The starting design is a 126-residue nanobody, modelled against a helical surface of a helix-turn-helix (HTH) DNA binding domain protein from unclassified Caudoviricetes.

Target sequence: MSKQTEIDKLKRRIETLVYENKFLKRENDRLVKKNERMRKKEEQRMKKAEEEEKKELAYFIKQQRTSLDLTRAELARSIGVSSSRLLNYEKGEGRLEGMKEVSEKINDFRKGKNKR

Starting nanobody: QVQLVESGGGLVQAGGSLRLSCAVSGRTSSLKTYGWFRQAPGKEREFVAGIVIKGNLEYVADSAKGRFTISRDNAKNSVYLQMDSLKPEDTALYYCAAGTRSRPTRIGDPSEYDYWGQGTQVTVSS

A model of the two together, with the target as the first chain:
Amino acid sequence: MSKQTEIDKLKRRIETLVYENKFLKRENDRLVKKNERMRKKEEQRMKKAEEEEKKELAYFIKQQRTSLDLTRAELARSIGVSSSRLLNYEKGEGRLEGMKEVSEKINDFRKGKNKR
Amino acid sequence: QVQLVESGGGLVQAGGSLRLSCAVSGRTSSLKTYGWFRQAPGKEREFVAGIVIKGNLEYVADSAKGRFTISRDNAKNSVYLQMDSLKPEDTALYYCAAGTRSRPTRIGDPSEYDYWGQGTQVTVSS
Repeated sequence: MSKQTEIDKLKRRIETLVYENKFLKRENDRLVKKNERMRKKEEQRMKKAEEEEKKELAYFIKQQRTSLDLTRAELARSIGVSSSRLLNYEKGEGRLEGMKEVSEKINDFRKGKNKR
Repeated sequence: QVQLVESGGGLVQAGGSLRLSCAVSGRTSSLKTYGWFRQAPGKEREFVAGIVIKGNLEYVADSAKGRFTISRDNAKNSVYLQMDSLKPEDTALYYCAAGTRSRPTRIGDPSEYDYWGQGTQVTVSS
């Protein structure tokens, strides 16, 4: 095989690699954009799910207090939280973890009251 | 796709206690709520107690408050209704129900529940 034939093969190889590199760069850019869109969509989905969970907890906390025929002060004292924090939870304006904790304390309080 | 089987009904004297069980099987991962309902002869189906699975939010109807407790055992895929201080007016056919939606304001609405058991009879004698 002549040196010129080998040079021509290498030139064709280089052209192929340049084309493949350009294609891969375009594909990488497309995938990066797609991943960013998917990440933003997931973030929005998670935020909406948390807000819905807070609405459910807020409704539960208020419904349980009124079902027990208690004032906020009475329930707050019984489960060991401040009245102002309980008010915020009934409005859905608390931290999710605190609202979940209070909901569990309400369940325990109600079950303890049933045994009396 | 989801099956509910109640048990634990029977005859009991007024002031007595019963514990109803509901065994849940099938595709339970889509379930979001459980409910207990009851129906006495000639009456409409009545909500007794319900639970929103996420957060373990336990609801009890006014007619049963202070006397009945709903609970769930995730490991056994079971839902329970502990009934204390039973009265003759508690006599009814008791149904376990499960739903795929979580709308707490409508937890007492039978139309919110997609799956129903066959019922277990509770009879309270004076």

The structures, and the binding verdicts drawn from them, are computed rather than measured. Numbering runs sequentially along each chain and follows no antibody scheme.

The binder makes most of its contacts through CDR2. Its Leu57 rests against target Glu56 and Phe60, and its Tyr59 against target Tyr59, Phe60 and Gln63. Binder Lys54 forms a salt bridge with target Glu53, binder Glu58 pairs with target Arg110 and Lys111, and binder Asn56 has a backbone hydrogen bond to target Asn107. From CDR3, Ser102, Pro104 and Thr105 together cover target Glu56 and Tyr59, while the framework reaches target Ser67, Lys111 and Asn114. Each variant adds one mutation to the best design so far and is compared with it.

The first variant is E58L, and the predicted verdict is a loss. Besides its two salt bridges, the binder's glutamate lies against target Asn107 and makes a backbone hydrogen bond to target Gln64. The leucine variant cannot be placed reliably, but a neutral side chain presumably leaves the target's two positive charges without a partner. Glu58 stays.

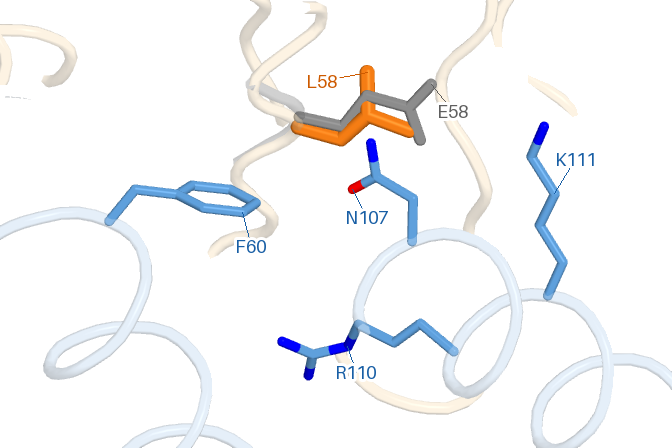
E58L, with the old side chain in gray, the new one in orange, and target Phe60, Asn107, Arg110 and Lys111 in blue. In every panel, a dashed line is a polar contact in that particular model; the text counts only contacts that most of the models share.

With T105S, the modelled complex seems more tightly bound. Both versions of this CDR3 residue lean on target Tyr59, and framework Phe68 loses a backbone hydrogen bond to target Asn114, so the contacts do not explain the gain. Serine lacks threonine's methyl group and may simply fit more easily. T105S is carried forward.

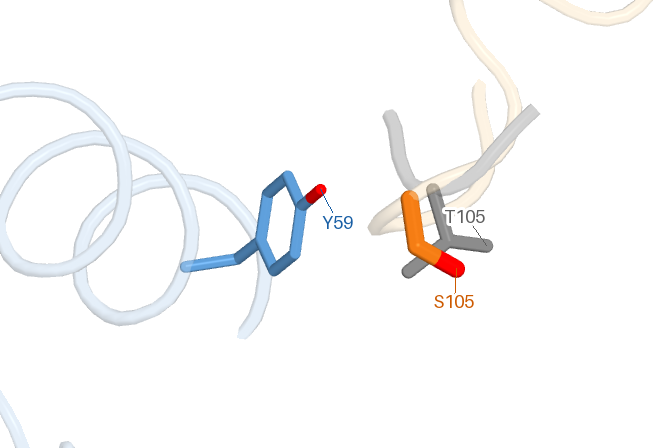
T105S beside target Tyr59.

The P104F variant is predicted to bind less avidly than the best design so far. Proline in this CDR3 position touches target Glu56 and Tyr59, whereas phenylalanine spreads across target Tyr59, Phe60 and Gln63. Both it and binder Ser105 gain hydrogen bonds to target Glu56. However, binder Leu57, Glu58 and Tyr59 each lose a packing contact, suggesting that the ring finds room at the expense of CDR2. The mutation is dropped.

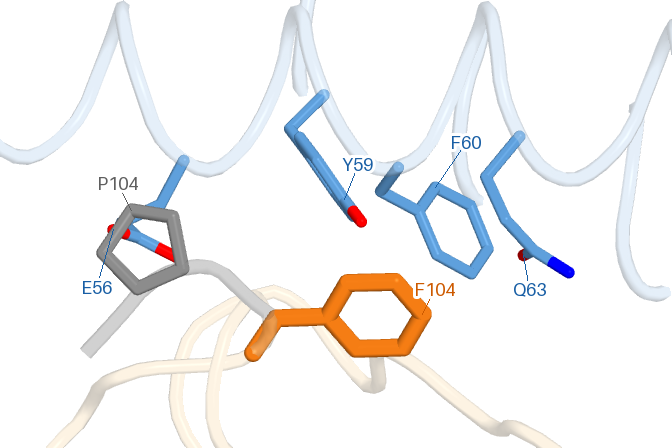
P104F with target Glu56, Tyr59, Phe60 and Gln63, the old binder laid onto the new pose.

The N56G variant's computed affinity is far lower than that of the best design so far. Asparagine in this CDR2 position makes a backbone hydrogen bond to target Asn107, and no dependable pose emerges without it. Glycine could in principle make a backbone bond too, so the side chain may help shape or seat the loop. Asn56 is retained.

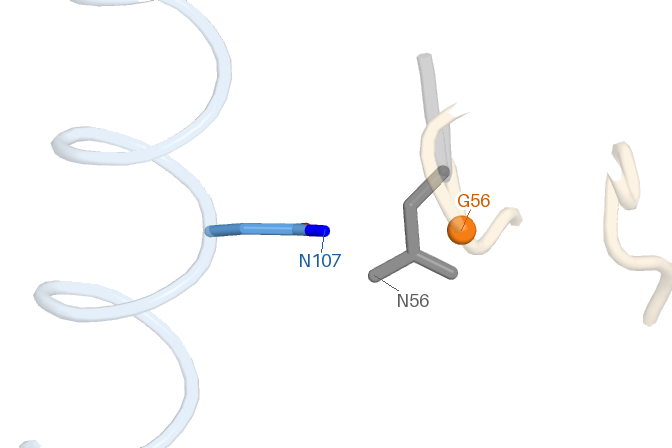
N56G next to target Asn107.

Introduced into the binder, S105F severely compromises predicted affinity. Serine sits against target Tyr59, while the phenylalanine variant has no trustworthy placement. An aromatic neighbour offers stacking only if there is space for a second ring, and here there probably is not. Ser105 remains.

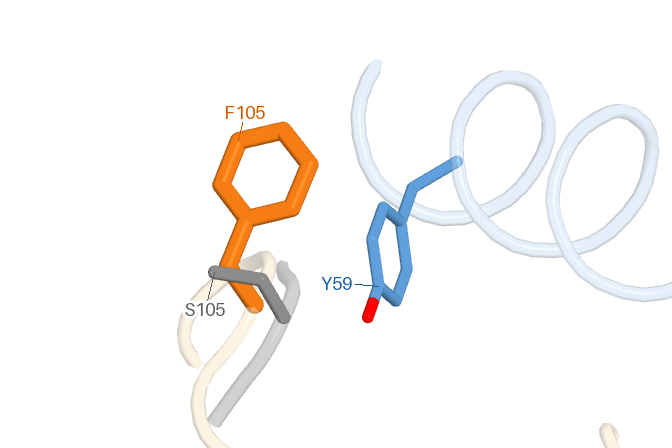
S105F alongside target Tyr59.

Per the model, S102Y probably leaves affinity about where it was. Tyrosine keeps this CDR3 position's hydrogen bond to target Glu56 and adds packing against it. Binder Tyr59 and Ser105 also gain bonds to that glutamate, and binder Pro104 reaches target Glu52. Meanwhile, binder Leu57, Glu58 and Thr69 each give up a contact. The changes appear to cancel, and Ser102 is kept.

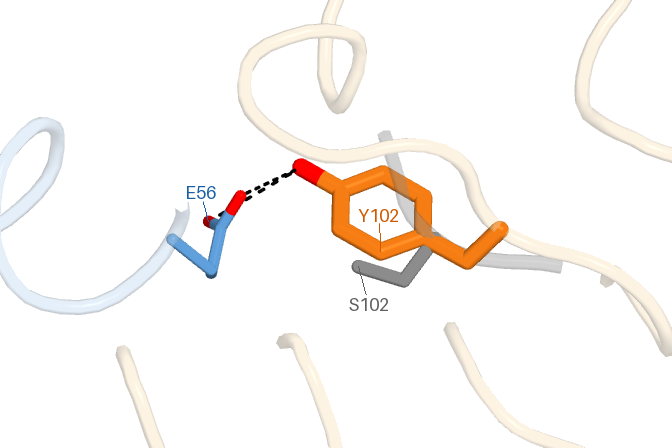
S102Y with target Glu56.

Next is P104S, for which the computed verdict is a gain. Serine preserves proline's contact with target Tyr59 and makes two hydrogen bonds to target Glu56, one through the backbone, although binder Ser102 loses its own bond there. Proline has neither a backbone NH nor a hydroxyl, so serine is plausibly the better partner for a carboxylate. P104S joins T105S.

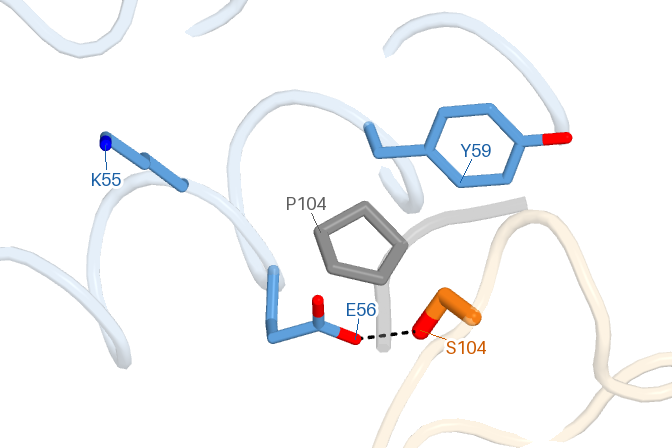
P104S among target Lys55, Glu56 and Tyr59.

With Y59E, the complex is predicted to be much more loosely bound. The binder's CDR2 tyrosine covers target Tyr59, Phe60 and Gln63, and the glutamate variant finds no convincing position. A likely reason is that it trades a broad ring for a charge on a largely aromatic patch, close to the target's acidic Glu56. The tyrosine stays.

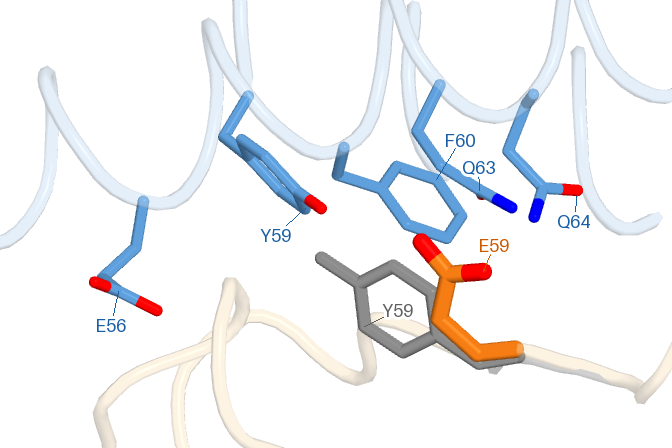
Y59E laid onto the earlier design's pose, with target Glu56, Tyr59, Phe60, Gln63 and Gln64.

The N56W variant is expected to bind far less avidly than the best design so far. By now, binder Asn56 has a hydrogen bond to target Glu104 as well as its backbone bond to target Asn107. Where tryptophan would sit is uncertain. Since glycine also fares badly, the position seems to need asparagine's moderate size and polarity, and it is left unchanged.

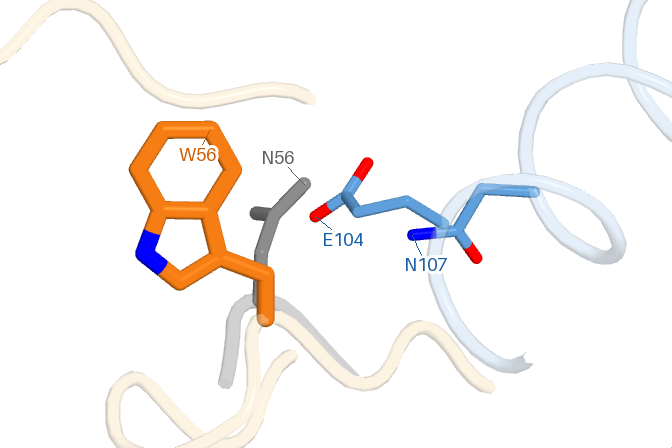
N56W superposed on the earlier design's pose, with target Glu104 and Asn107.

Seemingly, the R103V variant's modelled affinity is about the same as that of the best design so far. Arginine and valine at this CDR3 position both only graze target Glu56, suggesting that the positive charge contributes little despite the acid nearby. The mutation is not adopted.

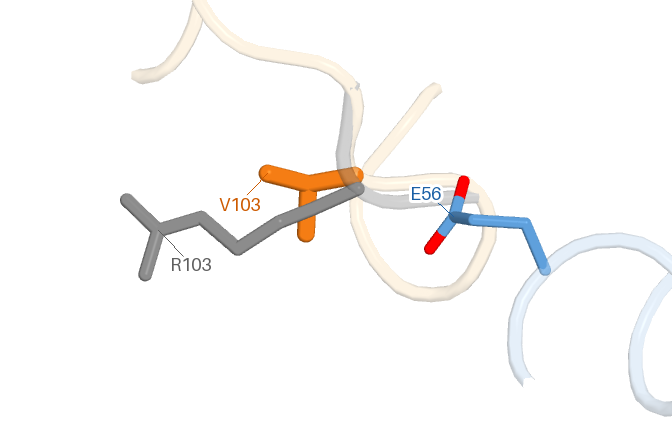
R103V near target Glu56.

Introducing R103K gives a predicted affinity that is essentially conserved. Lysine keeps the charge but, like arginine, hardly reaches target Glu56. The position appears peripheral to the interface, and the binder keeps Arg103.

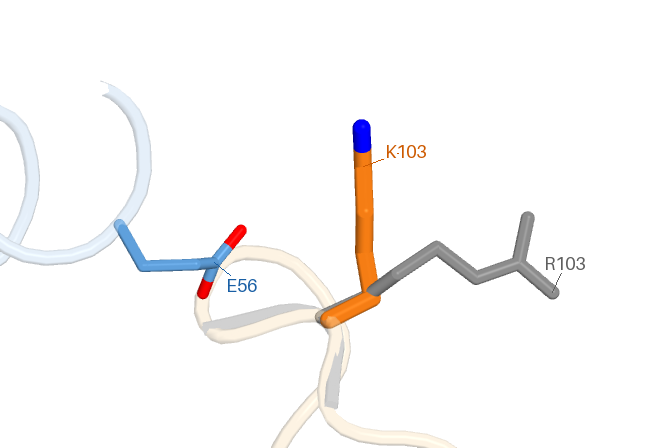
R103K near target Glu56.

According to the model, Y59L probably lowers affinity sharply. Tyrosine's packing against target Tyr59, Phe60 and Gln63 gives way to a complex with no reliable arrangement. Leucine is uncharged, so charge alone cannot account for the losses at this binder position. Both replacements lack a broad, flat ring, which may be what the patch requires. The mutation is discarded.

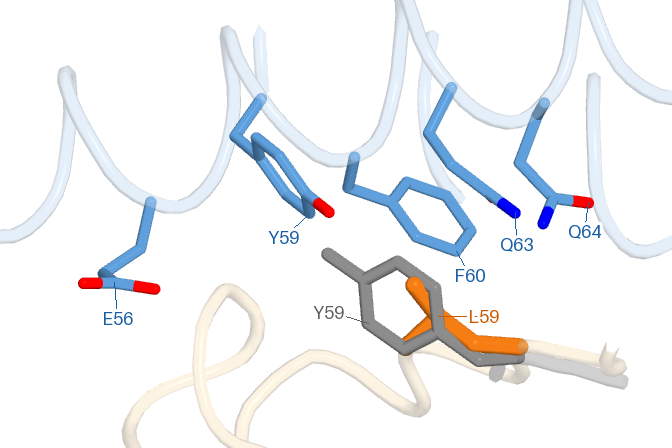
Y59L with target Glu56, Tyr59, Phe60, Gln63 and Gln64.

For G55L, the predicted verdict is a gain. Glycine in this CDR2 position merely brushes target Ser103 and Glu104, whereas leucine settles against target Glu53, Leu57 and Lys100. It probably buries nonpolar surface, since even glutamate and lysine have hydrocarbon stems to pack against. Binder Lys54 stops packing against target Glu53 but keeps the salt bridge. G55L is carried forward with the two serines.

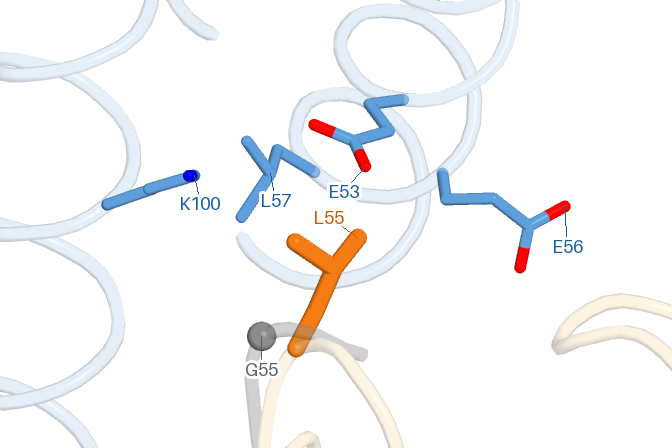
G55L among target Glu53, Glu56, Leu57 and Lys100.

With L57Y, the modelled complex seems far more loosely bound. The binder's CDR2 leucine nestles against target Glu56 and Phe60, and the tyrosine variant cannot be positioned with confidence. This central spot may be too snug for a longer, rigid side chain with a polar tip. The leucine is retained.

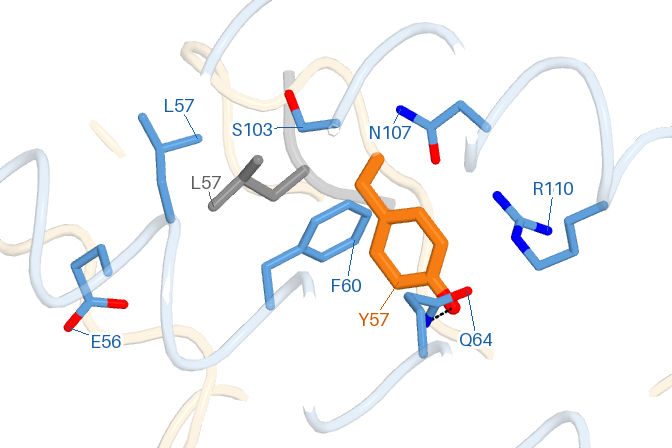
L57Y with target residues including Glu56, Phe60, Gln64 and Asn107.

The S104F variant is predicted to bind much less avidly than the best design so far. Phenylalanine keeps the backbone bond to target Glu56 and extends the packing from target Tyr59 to Phe60 and Gln63, but loses serine's side-chain bond. Although binder Ser105 gains bonds to target Glu56, CDR2 again gives ground: Lys54 loses its salt bridge to target Glu53, Leu55 its packing on that residue, and Asn56 its bond to target Glu104. Extra local contact seems a poor trade for these losses, and Ser104 stays.

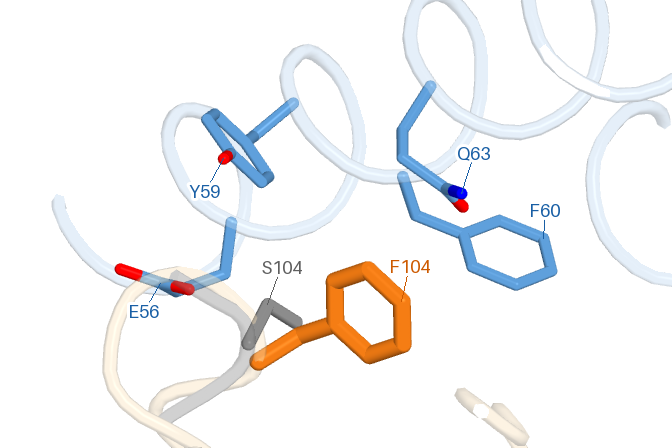
S104F with target Glu56, Tyr59, Phe60 and Gln63.

The S105D variant's computed affinity appears to match that of the best design so far. Aspartate rests on target Tyr59 as serine does. Taken with threonine and phenylalanine, this suggests that the position prefers a small side chain unbranched at the beta carbon, and tolerates a negative charge. The binder keeps Ser105.

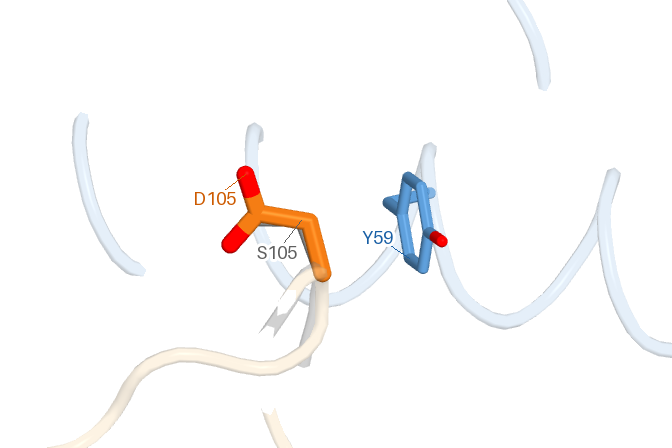
S105D beside target Tyr59.

Placed in the binder, S104A compromises predicted affinity. Alanine retains the backbone bond to target Glu56 and the contact with target Tyr59, losing only the side-chain hydrogen bond to that glutamate. Because the two residues differ by just a hydroxyl, this is good evidence that the group contributes. The mutation is not kept.

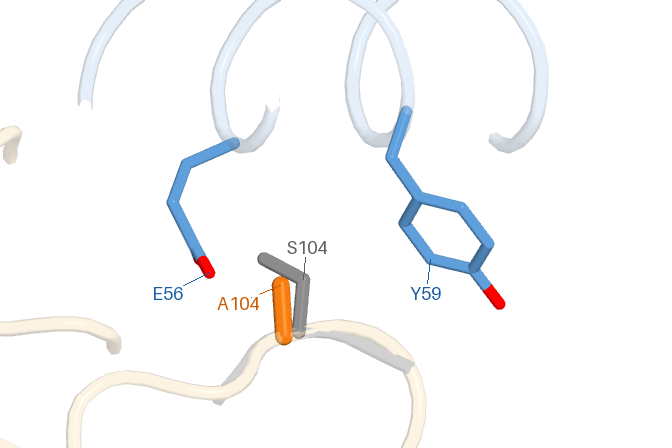
S104A with target Glu56 and Tyr59.

The best design overall is G55L+P104S+T105S. It is predicted to bind far better than the starting nanobody, with moderate confidence in the modelled interface.

Final sequence: QVQLVESGGGLVQAGGSLRLSCAVSGRTSSLKTYGWFRQAPGKEREFVAGIVIKLNLEYVADSAKGRFTISRDNAKNSVYLQMDSLKPEDTALYYCAAGTRSRSSRIGDPSEYDYWGQGTQVTVSS

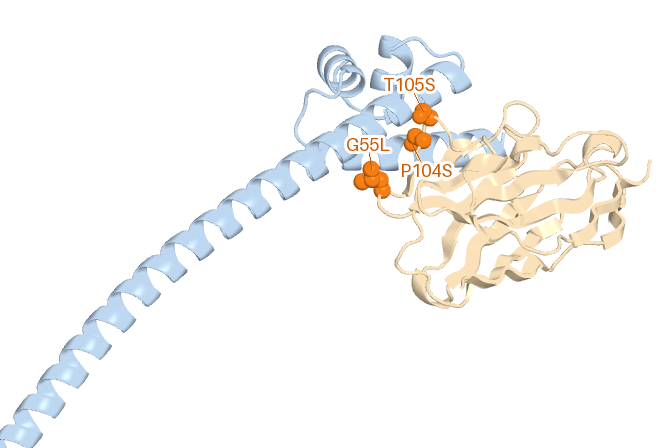
The whole final complex, with the target in pale blue, the binder in pale orange and the side chains that differ from the start as orange spheres.

The predictions favor a binder whose CDR2 carries the interface. At its center, the binder needs an aromatic Tyr59 over target Tyr59, Phe60 and Gln63, and a compact, nonpolar Leu57 against target Glu56 and Phe60. Binder Leu55 extends the packing to target Glu53, Leu57 and Lys100. Polar partners surround these contacts: binder Lys54 for target Glu53, binder Asn56 for target Glu104 and Asn107, and an acidic binder Glu58 for target Arg110 and Lys111. Framework Lys65, Gly66 and Thr69 add hydrogen bonds, though their importance, like that of binder Lys54, is untested.

In CDR3, the predictions favor small polar residues, with serine at 104 to bond to target Glu56 and serine or aspartate at 105 against target Tyr59. Binder positions 102 and 103 accept the substitutions tried without clear benefit. The changes to avoid in the binder are large rings at 56, 57, 104 or 105, glycine at 56, and removal of the charge at 58, the ring at 59 or the hydroxyl at 104.